# Designing a minibinder against 4-hydroxybenzoyl-CoA thioesterase

The target is 4-hydroxybenzoyl-CoA thioesterase from Betaproteobacteria. Its binding site combines loops, strands and a stretch of helix, with charged residues alongside hydrophobic ones.

Target sequence: MDAKPDHCFEREVLVRFAHCDPAGIVFFPQYLVLFNGLVEDWFNDGLGIGYAHFVGERRCGLPIVKLDCEFKAPSRMGERLMLSLSVSRVGNSSITLQLRASAGGELRVLSTQVLVTTSLDSNKAIAIPEDLRRLL

Starting design, a 72-residue minibinder: SALEERERELWEEYAALAKKMMKIMMEIQAIRWRGDSPENRREIARLQREFARLFRQYRAVMEELAEVEAAQ

This is the structural model for those sequences.
């Protein structure tokens, strides 16, 4: 099945009322919010690069330029999801992430996202900053 | 059971709709990143209309899923 890679970053989240549609199932765009939070946690706690500083002071962005998402099974209010992130490819200016949400060993969502390091001043792609690259 | 089978069918419809709608959301974001222009505004409007059509289908699937779940 989808084995967890060696460089996996994980966080448990509680599925809350605010995440769900009226049927009590996670409304699918909320997975983007959850995964974006995971990426920020990864920067802050995994890589040790302050995300707010990276964006606000260093003026570096990480826009998603490609996203595939497979919704394997529903997640319901009150469940605890394990969110996991691994890096599957590092290009000159791009990082490909494999993002997963699972509960009790069951894969609920699998997403592949390509992020591009971008200058927020020029809005152009830039090479991955060296301090970030060394940590990937 | 018939209810379990219907639930699986509805989930498959839900998943397919969610995937399409997520893709549209990303396309709109990509166009906005490129900047404002009459051409870009027209394309965003087209994508928003397609999203709205899919969202209506999504709501119908959700309502039926809730009914099937309540029946079990």
């Amino acid at each position: 099945m989808d084995a967890k890679p060696d460089h996996c970053f994980e966080r448990e989240v509680l599925v809350r009322f605010a995440h769900c549609d009226p049927a009590g199932i996670v409304f699918f765009p909320q997975y983007l919010v959850l995964f974006n939070g995971l990426v920020e946690d990864w920067f802050n706690d995994g890589l040790g690069i302050g995300y707010a500083h990276f964006v606000g002071e260093r003026r570096c962005g990480l826009p998603i330029v490609k996203l595939d998402c497979e919704f394997k099974a529903p997640s319901r209010m009150g469940e605890r999801l394990m969110l996991s992130l691994s890096v599957s490819r590092v290009g000159n200016s791009s990082i490909t992430l494999q993002l997963r949400a699972s509960a009790g060993g069951e894969l609920r969502v699998l997403s592949t996202q390509v992020l591009v390091t971008t200058s927020l001043d020029s809005n152009k792609a830039i090479a991955i900053p060296e301090d970030l690259r060394r940590l990937l | 059971s018939a209810l379990e089978e219907r639930e699986r069918e509805l989930w498959e419809e839900y998943a397919a709709l969610a995937k399409k709608m997520m893709k549209i959301m990303m396309e709109i974001q990509a166009i906005r990143w490129r900047g404002d222009s009459p051409e870009n505004r027209r394309e965003i409007a087209r994508l928003q209309r397609e999203f709205a059509r899919l969202f209506r289908q999504y709501r119908a699937v959700m309502e039926e899923l809730a009914e099937v779940e309540a029946a079990q």

Binder helix 1 meets target F28 and F71 and the neighboring strands, while helix 2 meets target loop residues including D21, A23 and R76.

All structures and outcomes here are computed predictions, unverified by experiment. Each variant is compared with its parent, the best design so far. Target residues are labelled as such, and all others belong to the binder.

## The middle of helix 1 and the end of helix 2

Q: Does K19N/M22V improve, impair or maintain binding?

A: It is predicted to impair binding. In the parent's helix 1, K19 forms a salt bridge with target E70, and M22 rests against target F28 and L32. Asparagine removes the charge and valine shortens the hydrophobic reach. Either could be responsible, and the variant cannot be placed reliably on the target.

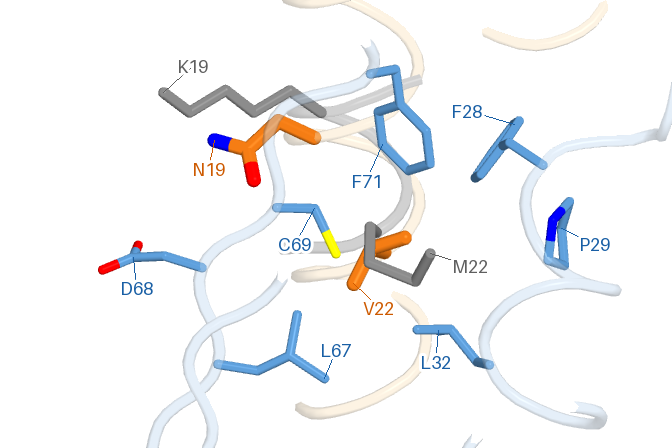
K19N/M22V near target F28, L32 and D68, with old side chains in gray, new ones in orange and target residues in blue. Each close-up shows one of several predicted models, with close polar atoms joined by dashes; the text counts only contacts that most of the models share.

Q: Is there any binding penalty from E69R?

A: None; the prediction is a bonus. E69, near the end of helix 2, forms a salt bridge with target R76. Arginine lies against that same residue despite their like charges, and hydrogen-bonds to the backbone of target A23. L65 also gains contact with target A23, while W11 loses its hydrogen bond to the backbone of target K72. A better hold on the loop may outweigh the repulsion. E69R is carried forward in the new parent.

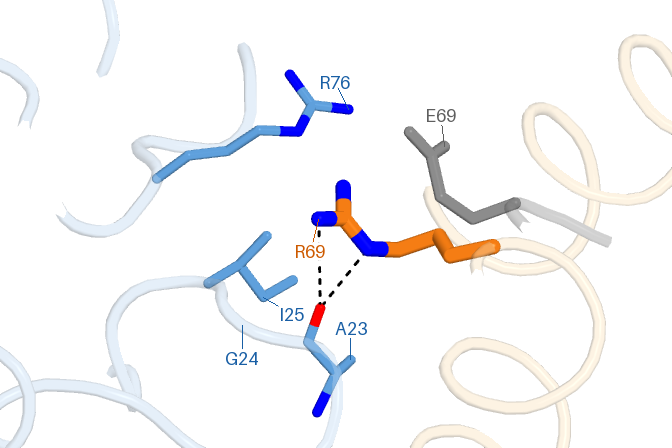
E69R beside target A23, G24, I25 and R76.

## Along helix 1

Q: How does K19I stack up against the parent on binding?

A: It is predicted to fall far behind. In this parent, K19 pairs with both D68 and E70 on a target strand. Isoleucine offers these acids neither a charge nor a side-chain hydrogen bond, which may explain why no dependable binding arrangement emerges.

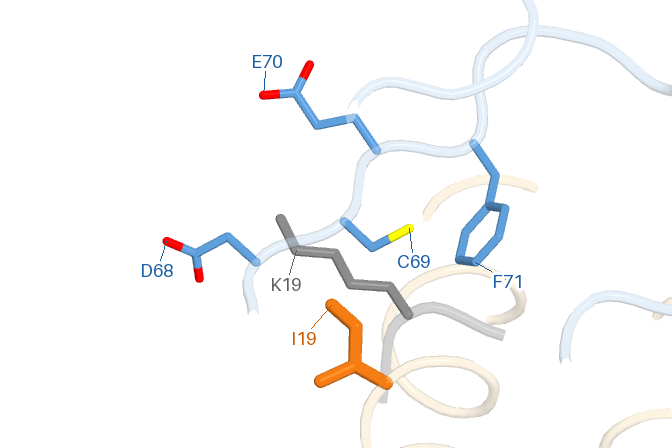
K19I beside target D68, C69, E70 and F71.

Q: Does W33F raise binding?

A: It doesn't; predicted binding is about flat. W33, late in helix 1, leans on target P63. The smaller phenylalanine only grazes target N123, and M25 loses contact with target P29. These contacts appear to contribute little. The parent keeps W33.

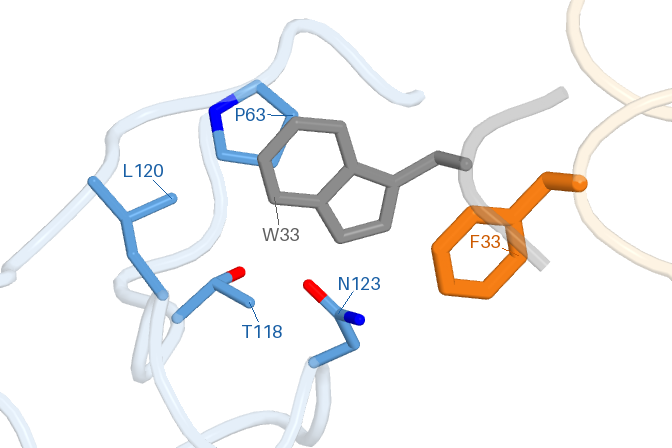
W33F near target P63, T118, L120 and N123.

Q: Does A18M do anything to binding at all?

A: Yes, it greatly weakens predicted binding. Alanine and methionine both contact target F28 and F71, but L65 loses target A23 in the variant. The contacts alone hardly explain so large a drop. Possibly the longer side chain crowds the two rings and shifts the binder.

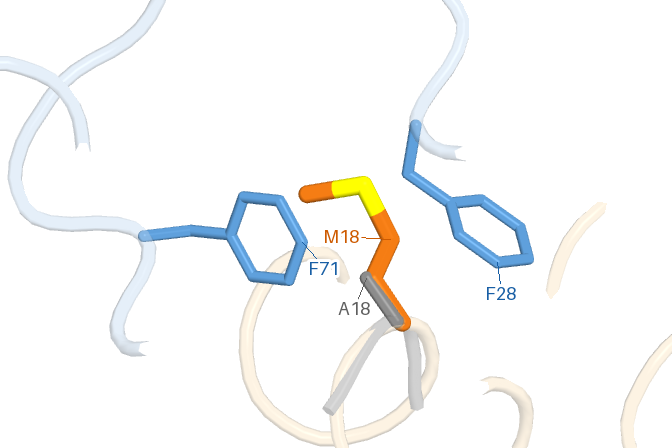
A18M beside target F28 and F71.

Q: Would W11S be a step backward for this binder?

A: Yes, predicted binding worsens sharply. W11, early in helix 1, spreads across target I25, F71, K72, A73 and P74. Small, polar serine probably cannot cover this broad, largely nonpolar patch, and the modelled complex becomes uncertain.

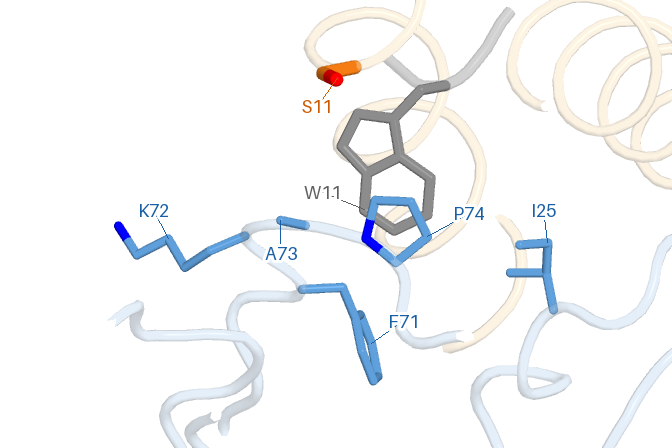
W11S among target I25, F71, K72, A73 and P74.

Q: Would you estimate that W11Y/W33M improves, impairs or maintains binding?

A: It is expected to maintain binding. Tyrosine keeps all of tryptophan's partners except target K72 and hydrogen-bonds to the backbone of target A73, suggesting that another aromatic ring can serve here. M33 loses target P63 and finds no lasting replacement. Elsewhere, A15 gains target F71 and M25 loses target P29. Neither substitution is kept.

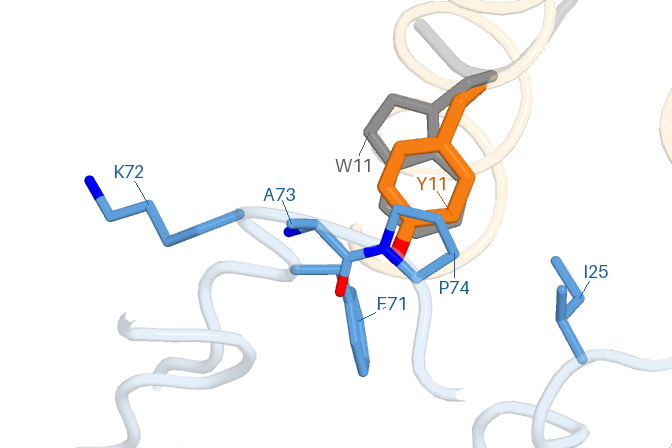
W11Y among target I25, F71, A73 and P74.

## Around the target loop from D21 to F27

Q: Does Y58H/A66R carry a binding penalty?

A: Yes, a penalty is predicted. In helix 2, Y58 hydrogen-bonds to target D21 and sits against target F27 and F28. Histidine retains only target F28. Position 66 touches target A23 before and after, though L65 loses that contact. Reduced aromatic packing or arginine's bulk could be the cause, and this variant does not separate them.

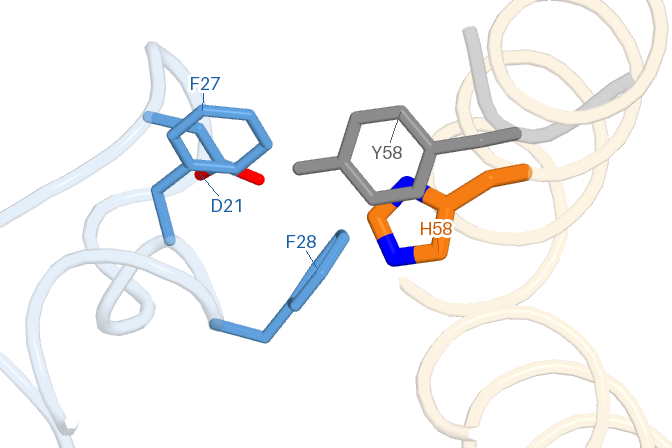
Y58H beside target D21, F27 and F28.

Q: How does Y14K/W33M compare with the parent on binding?

A: It comes in behind in the prediction. Y14, in helix 1, lies against target I25 and hydrogen-bonds to the backbone of target V26 and F28. Lysine merely brushes target D21 and I25, while M33 keeps contact with target P63. Helix 2 also loses contacts: Y58 no longer bonds to target D21, and L65 and A66 leave target A23. A charge may be awkward among these nonpolar residues, but the effect of Y14K is not isolated.

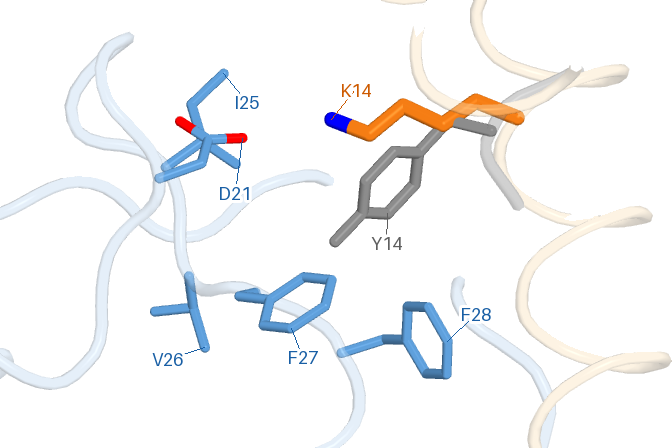
Y14K near target D21, I25, V26 and F28.

Q: Would you say Y14M raises binding?

A: No, computed binding stays roughly level. Methionine gives up tyrosine's packing and backbone hydrogen bonds and only skims target D21. The Y58 bond to target D21 also goes, as do the contacts of W11 with target K72 and M25 with target P29. The contacts do not explain this tolerance, but those hydrogen bonds seem dispensable. The parent keeps Y14.

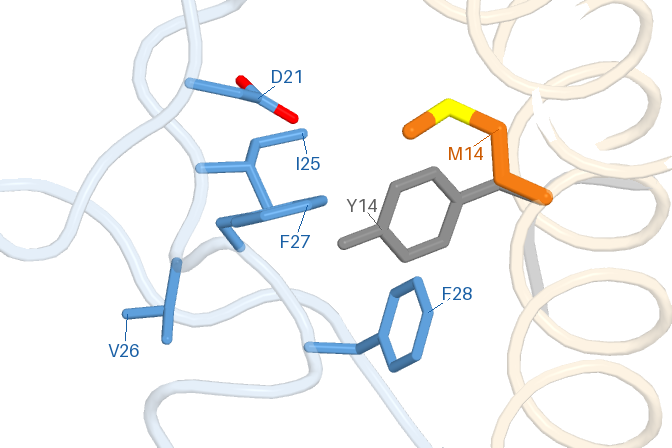
Y14M near target D21, I25, V26 and F28.

Q: Does A18I/M62F have any effect on binding?

A: Yes, predicted binding is much weaker. In the parent, A18 sits against target F28 and F71, and M62 in helix 2 against target D21 and P22. The variant has no trustworthy placement from which to read new contacts. Crowding by isoleucine would fit the A18M result, although the rigid phenylalanine may also contribute.

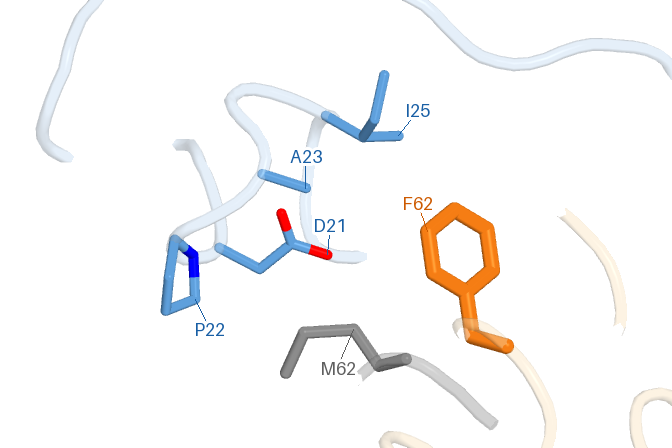
M62F beside target D21, P22, A23 and I25.

Q: Would M62F/R69I set this binder back?

A: Yes, by a long way in predicted binding. F62 keeps target D21 and P22 and adds target A23, which L65 loses. I69 cannot make arginine's hydrogen bond to the backbone of target A23, and it scarcely reaches target I25 and R76. The lost bond, a poorly fitting ring, or both may loosen the hold on this loop.

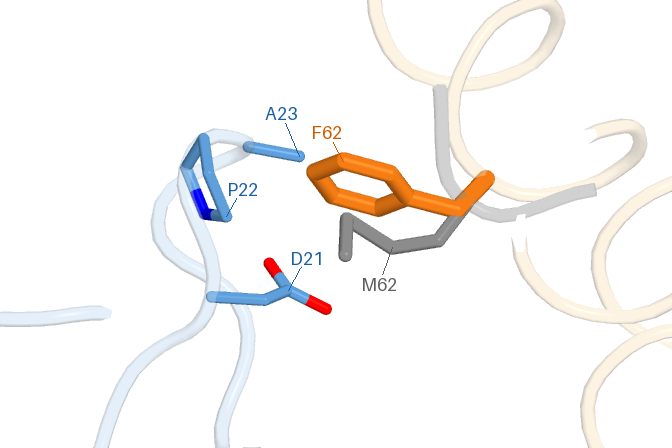
M62F beside target D21, P22 and A23.

Q: Is M62H likely to improve, impair or maintain binding?

A: It is predicted to impair binding severely. Histidine touches and hydrogen-bonds to target D21 but loses target P22. Y58 loses its own bond to target D21, and L65 and A66 leave target A23, though M22 gains target L67. Flexible, nonpolar methionine may follow this loop better than a ring does, which also fits both variants containing M62F.

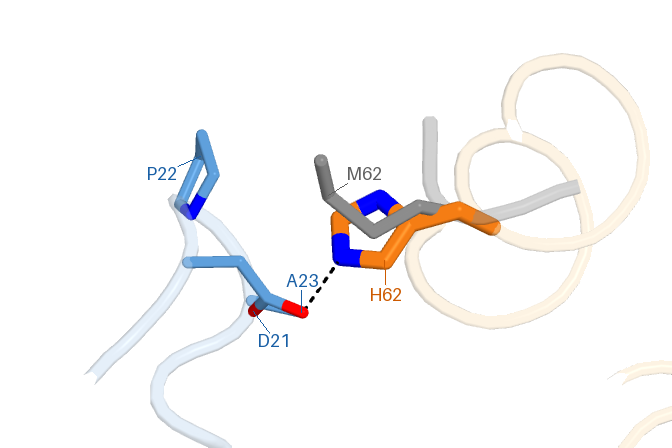
M62H beside target D21, P22 and A23.

## The target's aromatic patch and its flanks

Q: Is there a binding cost to A18G/R69H?

A: Yes, a cost is predicted. Glycine retains only faint contact with target F28 and F71 and generally makes helices less stable. H69 loses the backbone bond to target A23 and only grazes target R76. M22 gains target L67, apparently without compensating. Either substitution could account for the decline.

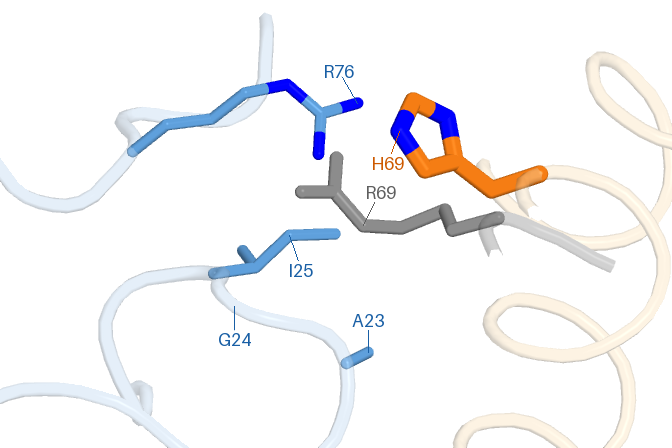
R69H beside target A23, G24, I25 and R76.

Q: Where does K19Y stand against the parent on binding?

A: It is predicted to trail. Tyrosine replaces the salt bridges to target D68 and E70 with a hydrogen bond to target D68. W11 regains its backbone bond to target K72, while L65 loses target A23. A polar contact may explain why tyrosine costs less than isoleucine, but a positive charge seems to suit these acids best.

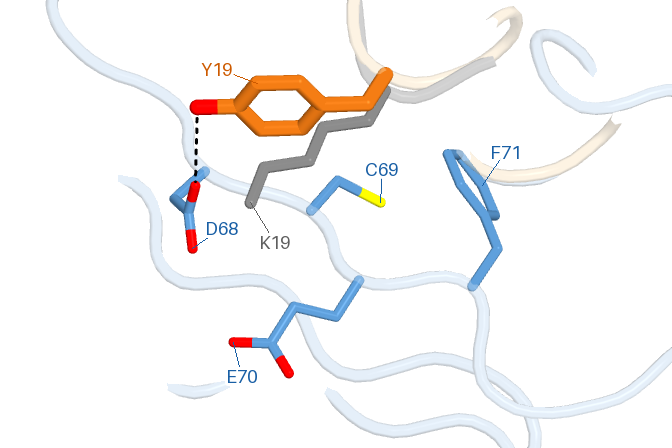
K19Y beside target D68, C69, E70 and F71.

Q: Would M26A/Y58F be a step backward?

A: No, it is a large predicted step forward. In helix 1, A26 keeps methionine's contact with target L67 but gives up target I64. F58 stays against target F27 and F28 without the hydrogen bond to target D21, and A15 gains target F71. Less bulk may let helix 1 settle better, or removing the hydroxyl may avoid the cost of burying a polar group. Neither substitution can be credited alone, and both are carried forward.

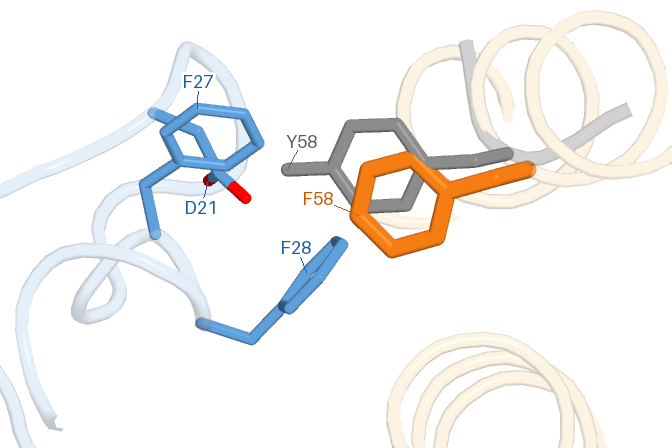
Y58F beside target D21, F27 and F28.

## The whole interface

The best design is M26A/Y58F/E69R. It is predicted to bind far better than the starting design, and its interface is modelled with confidence.

Final sequence: SALEERERELWEEYAALAKKMMKIMAEIQAIRWRGDSPENRREIARLQREFARLFRQFRAVMEELAEVRAAQ

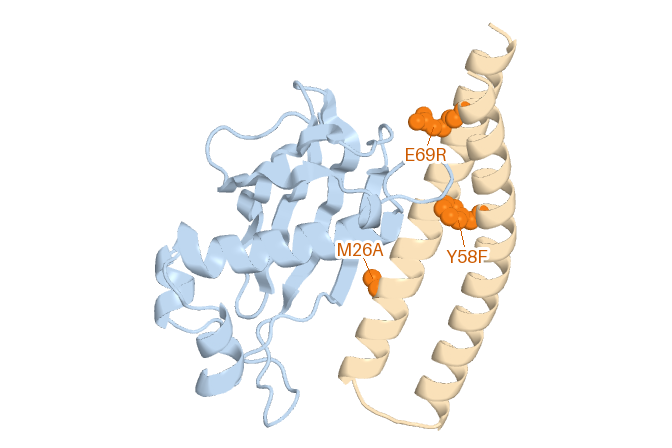
The final complex, with the target in pale blue, the binder in pale orange and the M26A/Y58F/E69R side chains as orange spheres.

On helix 1, the predictions favor a large aromatic residue at position 11 for the patch around target F71 and P74, alanine at 18 against target F28 and F71, and lysine at 19 for target D68 and E70. M22 adds broad hydrophobic contact, though it is never varied alone. Positions 14 and 33 tolerate some hydrophobic replacements.

On helix 2, they favor flexible methionine at 62 against target D21 and P22, and arginine at 69 to reach the backbone of target A23. Phenylalanine at 58, against target F27 and F28, is favored together with alanine at 26 on helix 1.

The predictions argue against a small polar residue at 11, added bulk at 18, loss of the charge at 19 and a ring at 62.